# Tuning an antibody against a bacterial dehydratase

The target is a putative pterin-4-alpha-carbinolamine dehydratase from bacteria. The binding site is mostly helical and rich in acidic side chains, with some arginines and a tyrosine among them.

Target sequence: MADLLEEEEIEQRTDELGDWEREGNSAIQKVFEFEDFTAAIKFVNEVAKLADRYDHHPDIDIRWNRVKLVLSTHSEGGLTARDFDVAGEIEQSIQY

The binder is an antibody Fv with these starting heavy and light sequences: VH: EVTLKESGPALVKPTQTLTLTCTFSGFSLSDKRNMVGWIRQPPGKALEWLANIRAKDKKRYNPSLKNRLTISKDTSKNQVVLTMTNMDPVDTATYYCARIFMRLRMVWGQGTMVTVSS VL: DIQMTQSPSSLSASVGDRVTITCLASEDIDGELAWYQQKPGKAPKLLIYAASRLQSGVPSRFSGSGSGTDYTLTISSLQPEDFATYYCQQYASSSWTFGGGTKVEIK

Structure prediction before any mutation:
Amino acid sequence: MADLLEEEEIEQRTDELGDWEREGNSAIQKVFEFEDFTAAIKFVNEVAKLADRYDHHPDIDIRWNRVKLVLSTHSEGGLTARDFDVAGEIEQSIQY
Amino acid sequence: EVTLKESGPALVKPTQTLTLTCTFSGFSLSDKRNMVGWIRQPPGKALEWLANIRAKDKKRYNPSLKNRLTISKDTSKNQVVLTMTNMDPVDTATYYCARIFMRLRMVWGQGTMVTVSS
Amino acid sequence: DIQMTQSPSSLSASVGDRVTITCLASEDIDGELAWYQQKPGKAPKLLIYAASRLQSGVPSRFSGSGSGTDYTLTISSLQPEDFATYYCQQYASSSWTFGGGTKVEIK
């Protein structure tokens, strides 16, 4: 069971992520841009593997070479540590 | 490849101030996703966190030691410096610096042994 | 500070034994826990992060489990090279704290 983070902790953790943006206290998001569609799909497949291992999945929106990821803990109605840990894993696993 | 190396004196007398430098490569503290911290380990005892520092000079200190610790950085030289005042024999330990990427993974330096003795 | 209570402080086991080490956090850390192996004279080596995620290059005999305040490291079949001290560490707070360690001796 994951606990909702307080606003001060959300602010601190979002700052630590770099280019991720808050949607208030309910979600964090980032748009990733790739050289072409094939590269974007390859990234999505890597995110899928990581998300399955964590049992925690982002919303994924693919527009040609742009991939928007949104992380939230829907069962808790907001942001938990798992959202930030998965975001950090995504950032550590990629080069672009 | 990320590497870190601690440097400083091996022997310090009681009441003196210890200054340790962590020199690192493979990342920059201008990137706010990176954090460098100091951890110590007395012989045969548990690891104890001391301090960490991030981009924009954001710092945190172990509350039990905060009056004795100062952490600073020189981003252009890839260095972090820890200063600990009023050293005592109980502060004898191996001192490590480490890089943490977004709270997830630490990469540790090799550590430097500091003995506090008359 | 979040206190980490690790048990046992030491244990002795034979090659092939299943070994279990536990950590209790003083408050809910929501799976933000790492396990380290440390051999004499060396820096700690990361084994497990996010409570259950195996670090790359770590043998599959190591596994982690737990949630909330209770966490466990398991070595399914102890090997001679597993002689070491093991530490848990919480990273739910930016004020990191470590368990007291478990020294594993192979008989």

Numbering runs sequentially along each chain. All structures and binding outcomes here are computed, not measured. Each design is built on and compared with the reference, the best design so far.

## 1. Heavy F101P and light Y91R

Heavy Phe101 rests against target Glu91 and Gln92, while light Tyr91 grazes target Arg13 and Asp85. What happens with proline and arginine in their places?

Result: The design is predicted to bind much more weakly and is dropped. No reliable pose emerges. Either the lost ring or the added charge could be responsible.

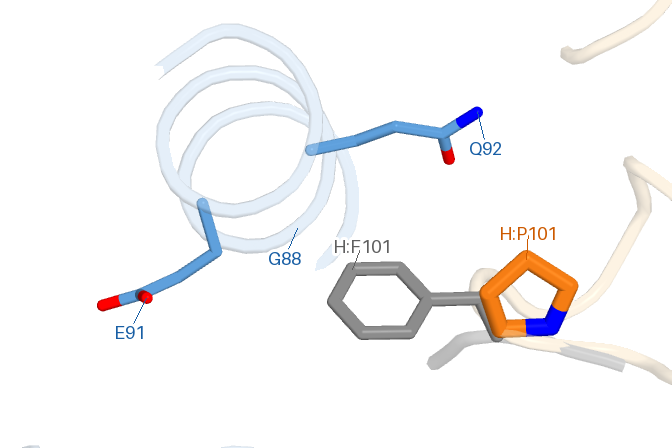
Heavy F101P overlaid on the reference pose, with the old side chain gray, the new one orange, and target Gly88, Glu91 and Gln92 blue. These views use one predicted model apiece and draw its polar contacts as dashes; some don't hold up in repeat predictions, and the text doesn't count them.

## 2. Heavy K32Y, R103D and R105Q

These residues all form salt bridges: heavy Lys32 with target Asp15, heavy Arg103 with target Glu9 and Glu16, and heavy Arg105 with target Glu89. How does replacing them affect binding?

Result: Predicted binding is far weaker, with no dependable pose, and the reference stays. Removing positive charges and putting aspartate near glutamates probably suits this acidic surface poorly.

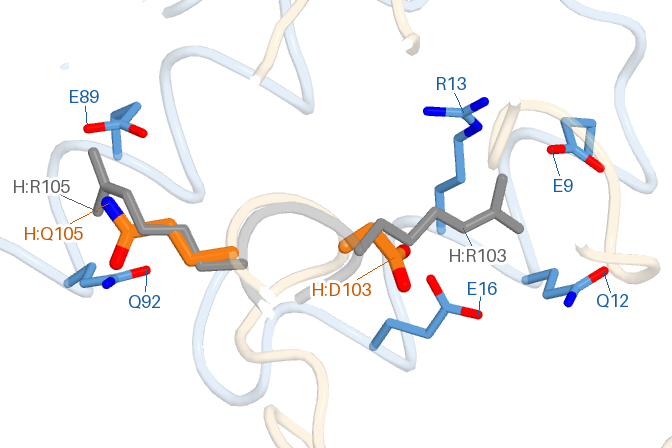
Heavy R103D and R105Q overlaid on the reference pose, near target Glu9, Glu16 and Glu89.

## 3. Heavy K32D and R105G, light D30G

Heavy Lys32 and Arg105 pair with target Asp15 and Glu89, while light Asp30 brushes the target's N-terminus and Ala81. What do an aspartate and two glycines do?

Result: This design is expected to bind much more weakly and is discarded. Its placement is uncertain. Repulsion from target Asp15 or floppier loops might contribute.

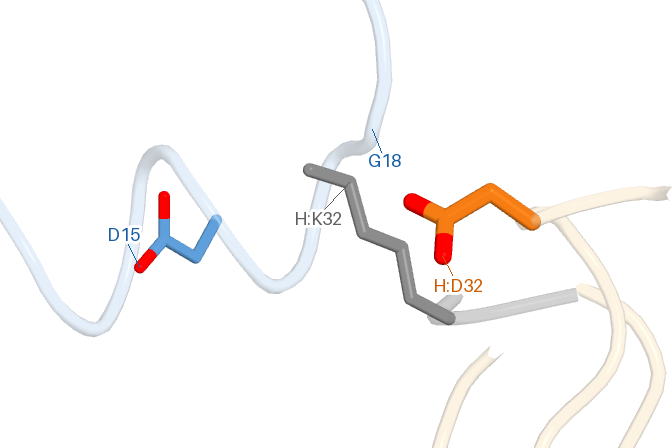
Heavy K32D beside target Asp15 and Gly18.

## 4. Light E32N

Light Glu32 forms a salt bridge with target Arg13 but also lies against the like-charged target Asp85. How does a neutral asparagine compare?

Result: It is predicted to bind more weakly, without a clear pose, so glutamate stays. The salt bridge seems to be worth more than the nearby repulsion costs.

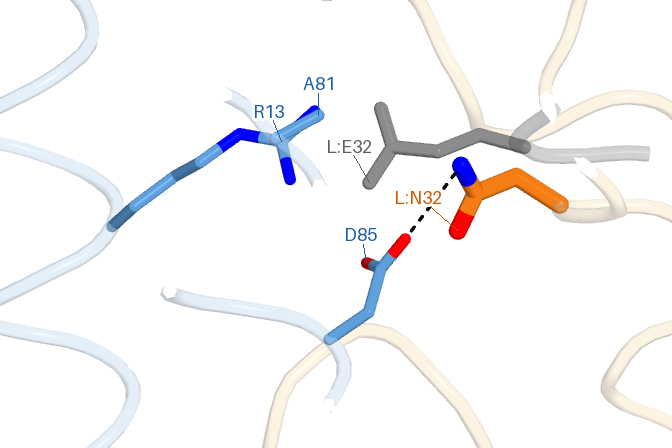
Light E32N with target Arg13, Ala81 and Asp85.

## 5. Light R53F

Light Arg53 lies against target Tyr54 and the target's own Arg53, hydrogen bonding to the latter's backbone. What does phenylalanine do here?

Result: The design is predicted to bind more tightly and becomes the reference. The ring still packs against both residues, although the backbone bond goes, as does a hydrogen bond from light Tyr49 to target Glu89. Keeping the packing while removing repulsion between the arginines likely outweighs those losses.

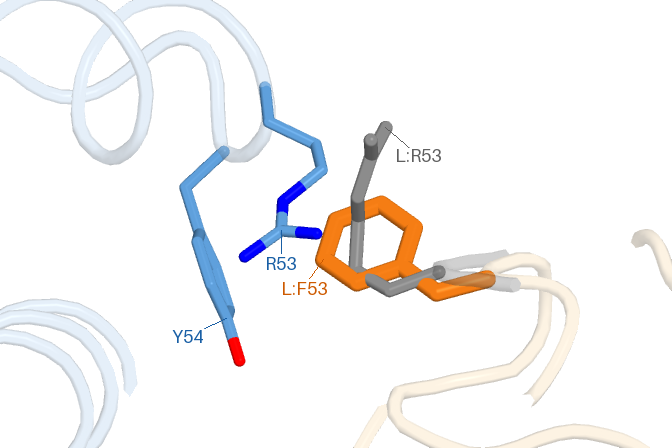
Light R53F next to target Arg53 and Tyr54.

## 6. Heavy K32R

Heavy Lys32 pairs with target Asp15 and touches target Gly18. Does the kind of positive side chain matter?

Result: Predicted binding is about the same, and the reference stands. Arginine keeps those contacts and adds a hydrogen bond to the backbone of target Gly18, which apparently brings little.

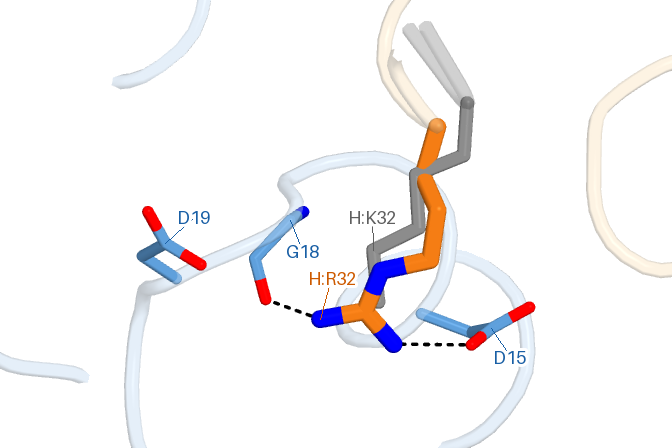
Heavy K32R with target Asp15, Gly18 and Asp19.

## 7. Heavy R103Y and R105Y, light F53I

Heavy Arg103 bridges to target Glu9 and Glu16, heavy Arg105 bonds with target Glu89 and Gln92, and light Phe53 covers target Arg53 and Tyr54. What follows from two tyrosines and an isoleucine?

Result: The design is predicted to bind about as tightly and is not kept. Heavy Tyr103 lies along target Arg13 and Glu16, hydrogen bonding to the latter, while heavy Tyr105 only skims target Gln92. Light Ile53 preserves the packing, and several other heavy-chain contacts rearrange. A large polar side chain at heavy 103 may make up for the lost charge.

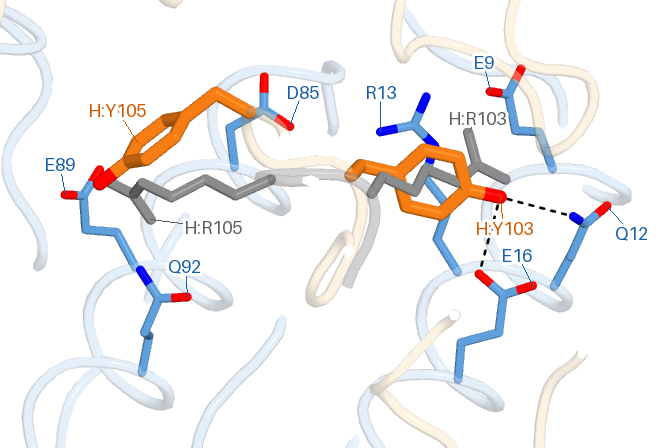
Heavy R103Y and R105Y among target Arg13, Glu16, Glu89 and Gln92.

## 8. Heavy K32S and M106L

Heavy Lys32 contacts target Asp15 and Gly18, whereas heavy Met106 has no lasting target contact. How do serine and leucine fare?

Result: Tighter binding is predicted, and both changes are carried forward. Heavy Ser32 hydrogen bonds to the backbone of target Asp15. Heavy Leu106 stays off the target, but heavy Leu104 now reaches target Gln92. The loops may fit better, though neither change can be credited alone.

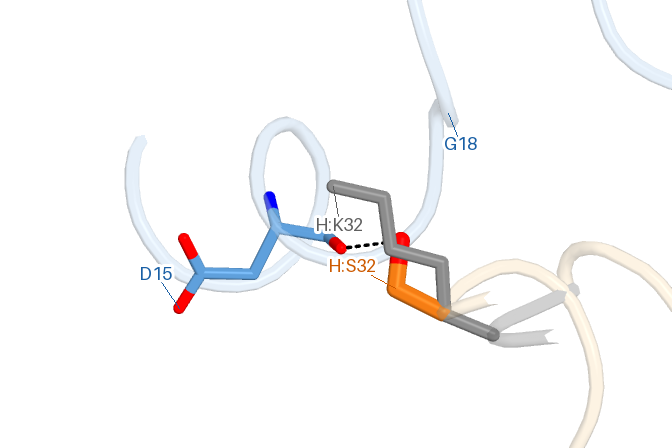
Heavy K32S near target Asp15 and Gly18.

## 9. Heavy A55S

Heavy Ala55, in CDR-H2, makes no consistent contact with the target. What does adding a hydroxyl do?

Result: Computed binding is essentially unchanged, so alanine stays. Serine finds no target partner either, which probably explains the indifference.

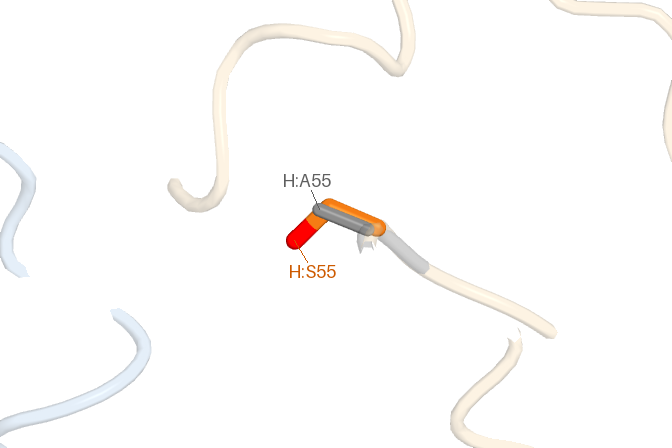
Heavy A55S, with no target residue near enough to draw.

## 10. Heavy R54Y and light D28N

Heavy Arg54 pairs with target Asp15 and leans on target Glu16. Light Asp28 sits near the like-charged target Asp3. What if both become neutral?

Result: The design is expected to bind about equally well, and neither change is retained. Heavy Tyr54 still touches target Glu16 and hydrogen bonds to target Gln12, while light Asn28 bonds to target Asp3. These gains may offset the missing salt bridge.

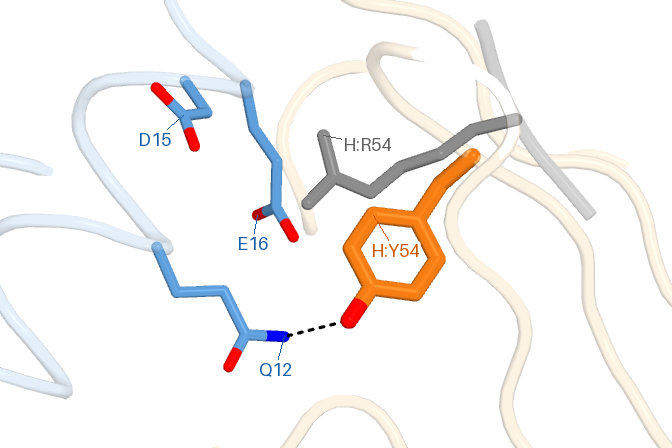
Heavy R54Y with target Gln12, Asp15 and Glu16.

## 11. Heavy R103A and R105Q

Heavy Arg103 spans target Glu9, Arg13 and Glu16, and heavy Arg105 pairs with target Glu89. How do alanine and glutamine compare?

Result: Much weaker binding is predicted, and the reference holds. No trustworthy pose is found. Unlike the tyrosine of design 7, alanine at heavy 103 gives up bulk as well as charge, which may be the difference.

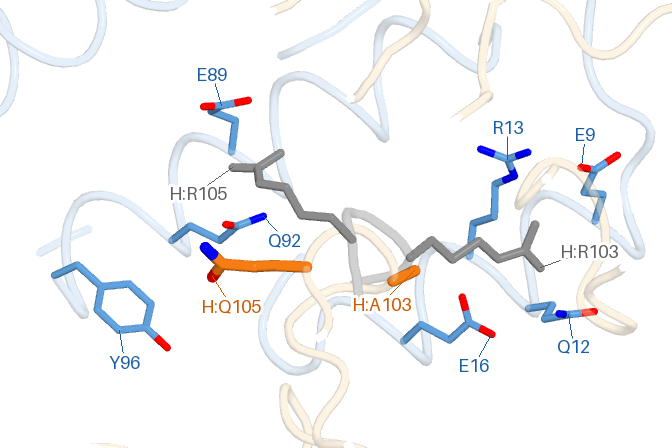
Heavy R103A and R105Q near target Glu9, Arg13, Glu16 and Glu89.

## 12. Heavy R33F and L104I, light F53Y

Heavy Arg33 bridges to target Glu91 and touches target Leu17 and Gly18. Heavy Leu104 meets target Gly88, Glu89 and Gln92, and light Phe53 meets target Arg53 and Tyr54. What is the combined effect of changing them?

Result: The design is predicted to bind much more weakly and is set aside, with its pose unresolved. Losing the salt bridge is a plausible cause, but the other changes cannot be excluded.

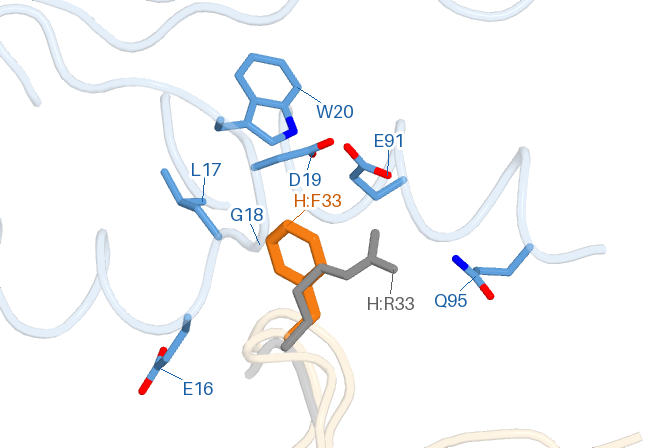
Heavy R33F overlaid on the reference pose, beside target Leu17, Gly18, Asp19 and Glu91.

## 13. Heavy R103S

Heavy Arg103 pairs with target Glu9 and Glu16 but also packs against the positive target Arg13. What does serine alone do?

Result: Predicted binding falls sharply, so arginine remains. Serine makes only glancing contact with target Arg13, Glu16 and Asp85, and heavy Arg54 loses its salt bridge to target Asp15. This position appears to need a side chain long enough to reach the helix.

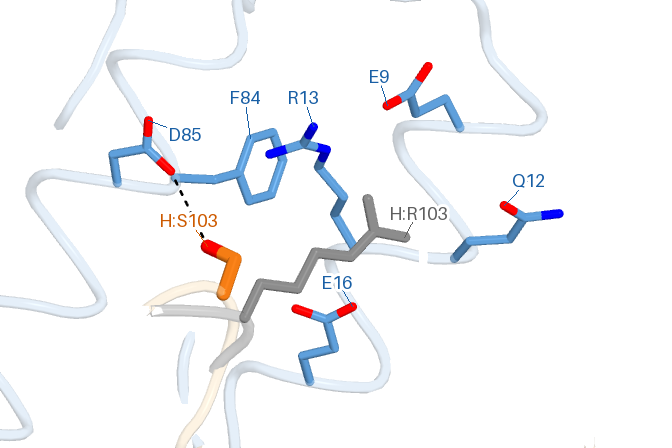
Heavy R103S with target Glu9, Arg13, Glu16 and Asp85.

## 14. Heavy M102K

Heavy Met102 nestles against target Leu17, Gly88 and Glu91. How does a lysine fare there?

Result: The design is modelled to bind much more weakly, lacks a convincing pose and is dropped. Despite the acidic surroundings, burying a charge against target Leu17 is probably costly.

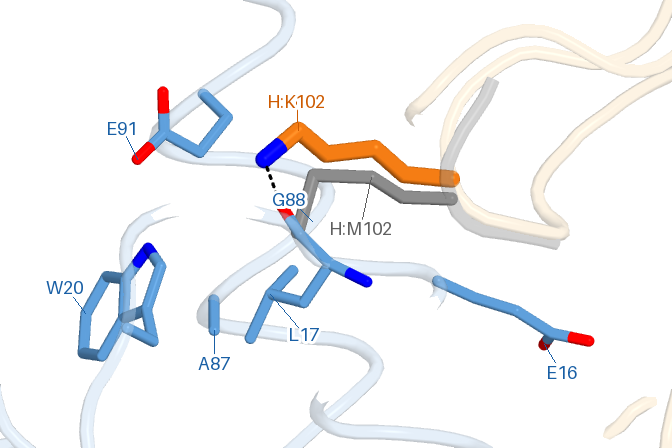
Heavy M102K among target Leu17, Trp20, Gly88 and Glu91.

## 15. Heavy D31T and R105V, light W96L

Heavy Arg105 pairs with target Glu89, while heavy Asp31 and light Trp96 have no persistent target contacts. What comes of replacing all three?

Result: Predicted to bind more tightly, this design becomes the reference. None of the new side chains steadily touches the target. Heavy Arg54 gains a hydrogen bond to the backbone of target Asp15 as heavy Ser32 loses its own. Heavy Phe101 reaches target Gly88, and heavy Met102 trades target Gly88 and Glu91 for Glu16. The benefit looks indirect, and the contacts do not reveal which change supplies it.

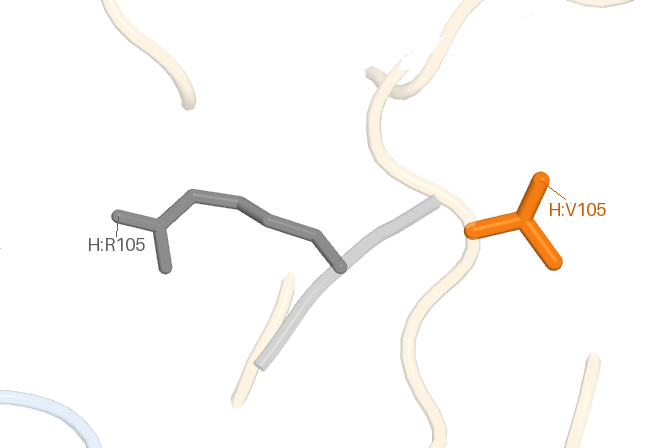
Heavy R105V, with the old binder overlaid on the new pose and no target residue near enough to draw.

## 16. Heavy S32N and R33K

Heavy Ser32 now lacks a stable contact, and heavy Arg33 bridges to target Glu91 close to target Lys30. What do asparagine and lysine bring?

Result: Predicted binding holds level, and the reference is unchanged. Heavy Asn32 touches target Gly18, while heavy Lys33 pairs with target Asp19 and Glu91. Either positive residue seems to serve at heavy 33.

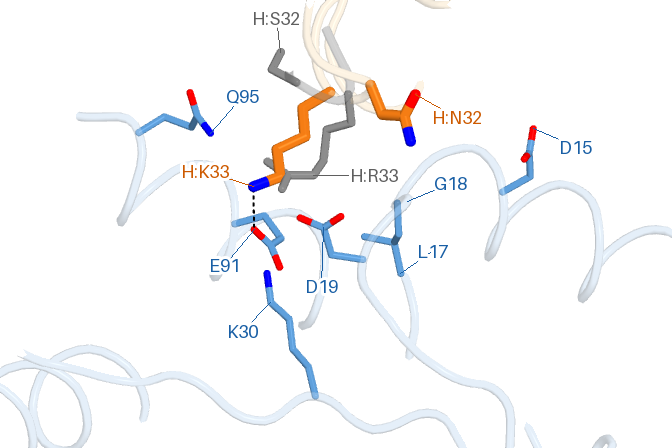
Heavy R33K and S32N with target Gly18, Asp19, Lys30 and Glu91.

## 17. Heavy R33Q and R103T

Heavy Arg33 pairs with target Glu91, and heavy Arg103 with target Glu9 and Glu16. How do neutral polar replacements compare?

Result: The design is expected to bind much more weakly and is not adopted. It has no well-defined pose. Threonine may be too short, as serine is in design 13, so the cost of glutamine remains unknown.

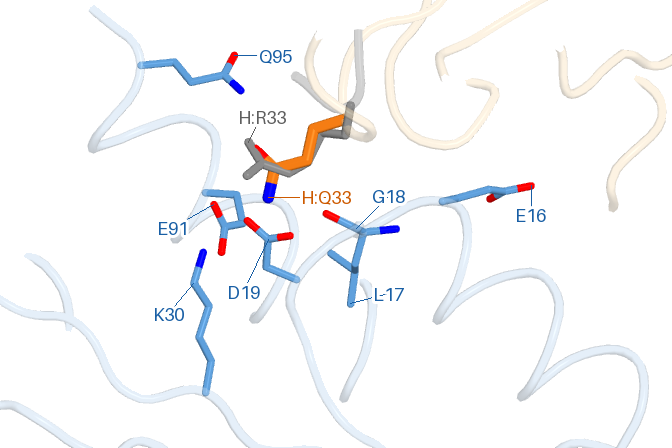
Heavy R33Q overlaid on the reference pose, near target Asp19, Lys30 and Glu91.

## 18. Heavy N34D

Heavy Asn34, in CDR-H1, has no regular contact with the target. What does a negative charge do here?

Result: The design is predicted to bind more tightly, and the change is kept. Heavy Asp34 hydrogen bonds to target Gln95. Heavy Ser32 regains its bond to the backbone of target Asp15, and the backbones of heavy Arg33 and target Glu16 now bond too. Aspartate likely helps seat the whole loop.

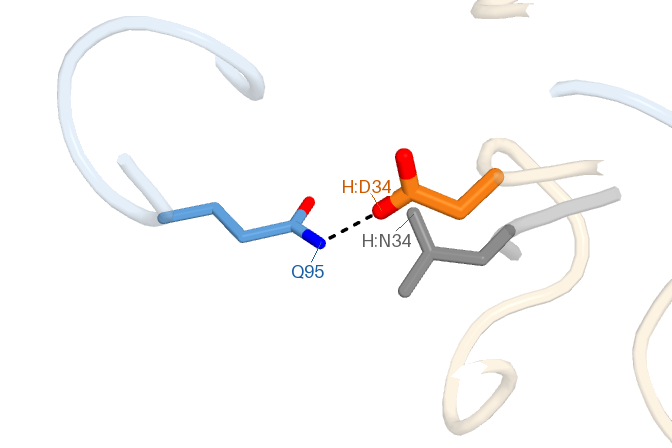
Heavy N34D beside target Gln95.

## The final design

Design 18 is the best overall and is predicted to bind much more tightly than the start, with a confidently modelled interface. It carries heavy D31T, K32S, N34D, R105V and M106L, plus light R53F and W96L.

Final sequences: VH: EVTLKESGPALVKPTQTLTLTCTFSGFSLSTSRDMVGWIRQPPGKALEWLANIRAKDKKRYNPSLKNRLTISKDTSKNQVVLTMTNMDPVDTATYYCARIFMRLVLVWGQGTMVTVSS VL: DIQMTQSPSSLSASVGDRVTITCLASEDIDGELAWYQQKPGKAPKLLIYAASFLQSGVPSRFSGSGSGTDYTLTISSLQPEDFATYYCQQYASSSLTFGGGTKVEIK

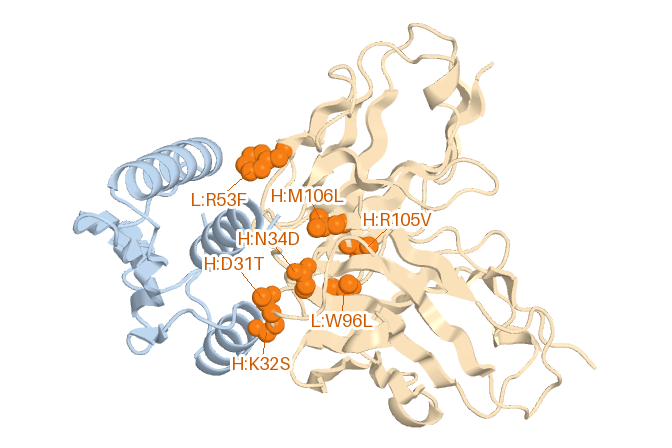
The final complex, with the target pale blue, the binder pale orange and side chains that differ from the start as orange spheres.

## What this target wants

The predictions favor long side chains that reach the target's acids: arginine at heavy 103, possibly tyrosine, and arginine or lysine at heavy 33. They also favor keeping light Glu32 opposite target Arg13. Not every salt bridge is needed, since designs lacking those of heavy 32, 54 or 105 can hold level or improve.

Nonpolar packing comes from heavy Met102 against target Leu17 and heavy Phe101 against the helix bearing target Glu91. At light 53, an uncharged side chain such as phenylalanine is preferred over arginine beside target Arg53 and Tyr54. In CDR-H1, the favored design uses short hydrogen-bonding residues, heavy Ser32 and Asp34.

The clearest things to avoid are a small residue at heavy 103 and lysine at heavy 102. Proline at heavy 101 and neutral residues at heavy 33 also appear in designs predicted to bind much more weakly, though only alongside other changes.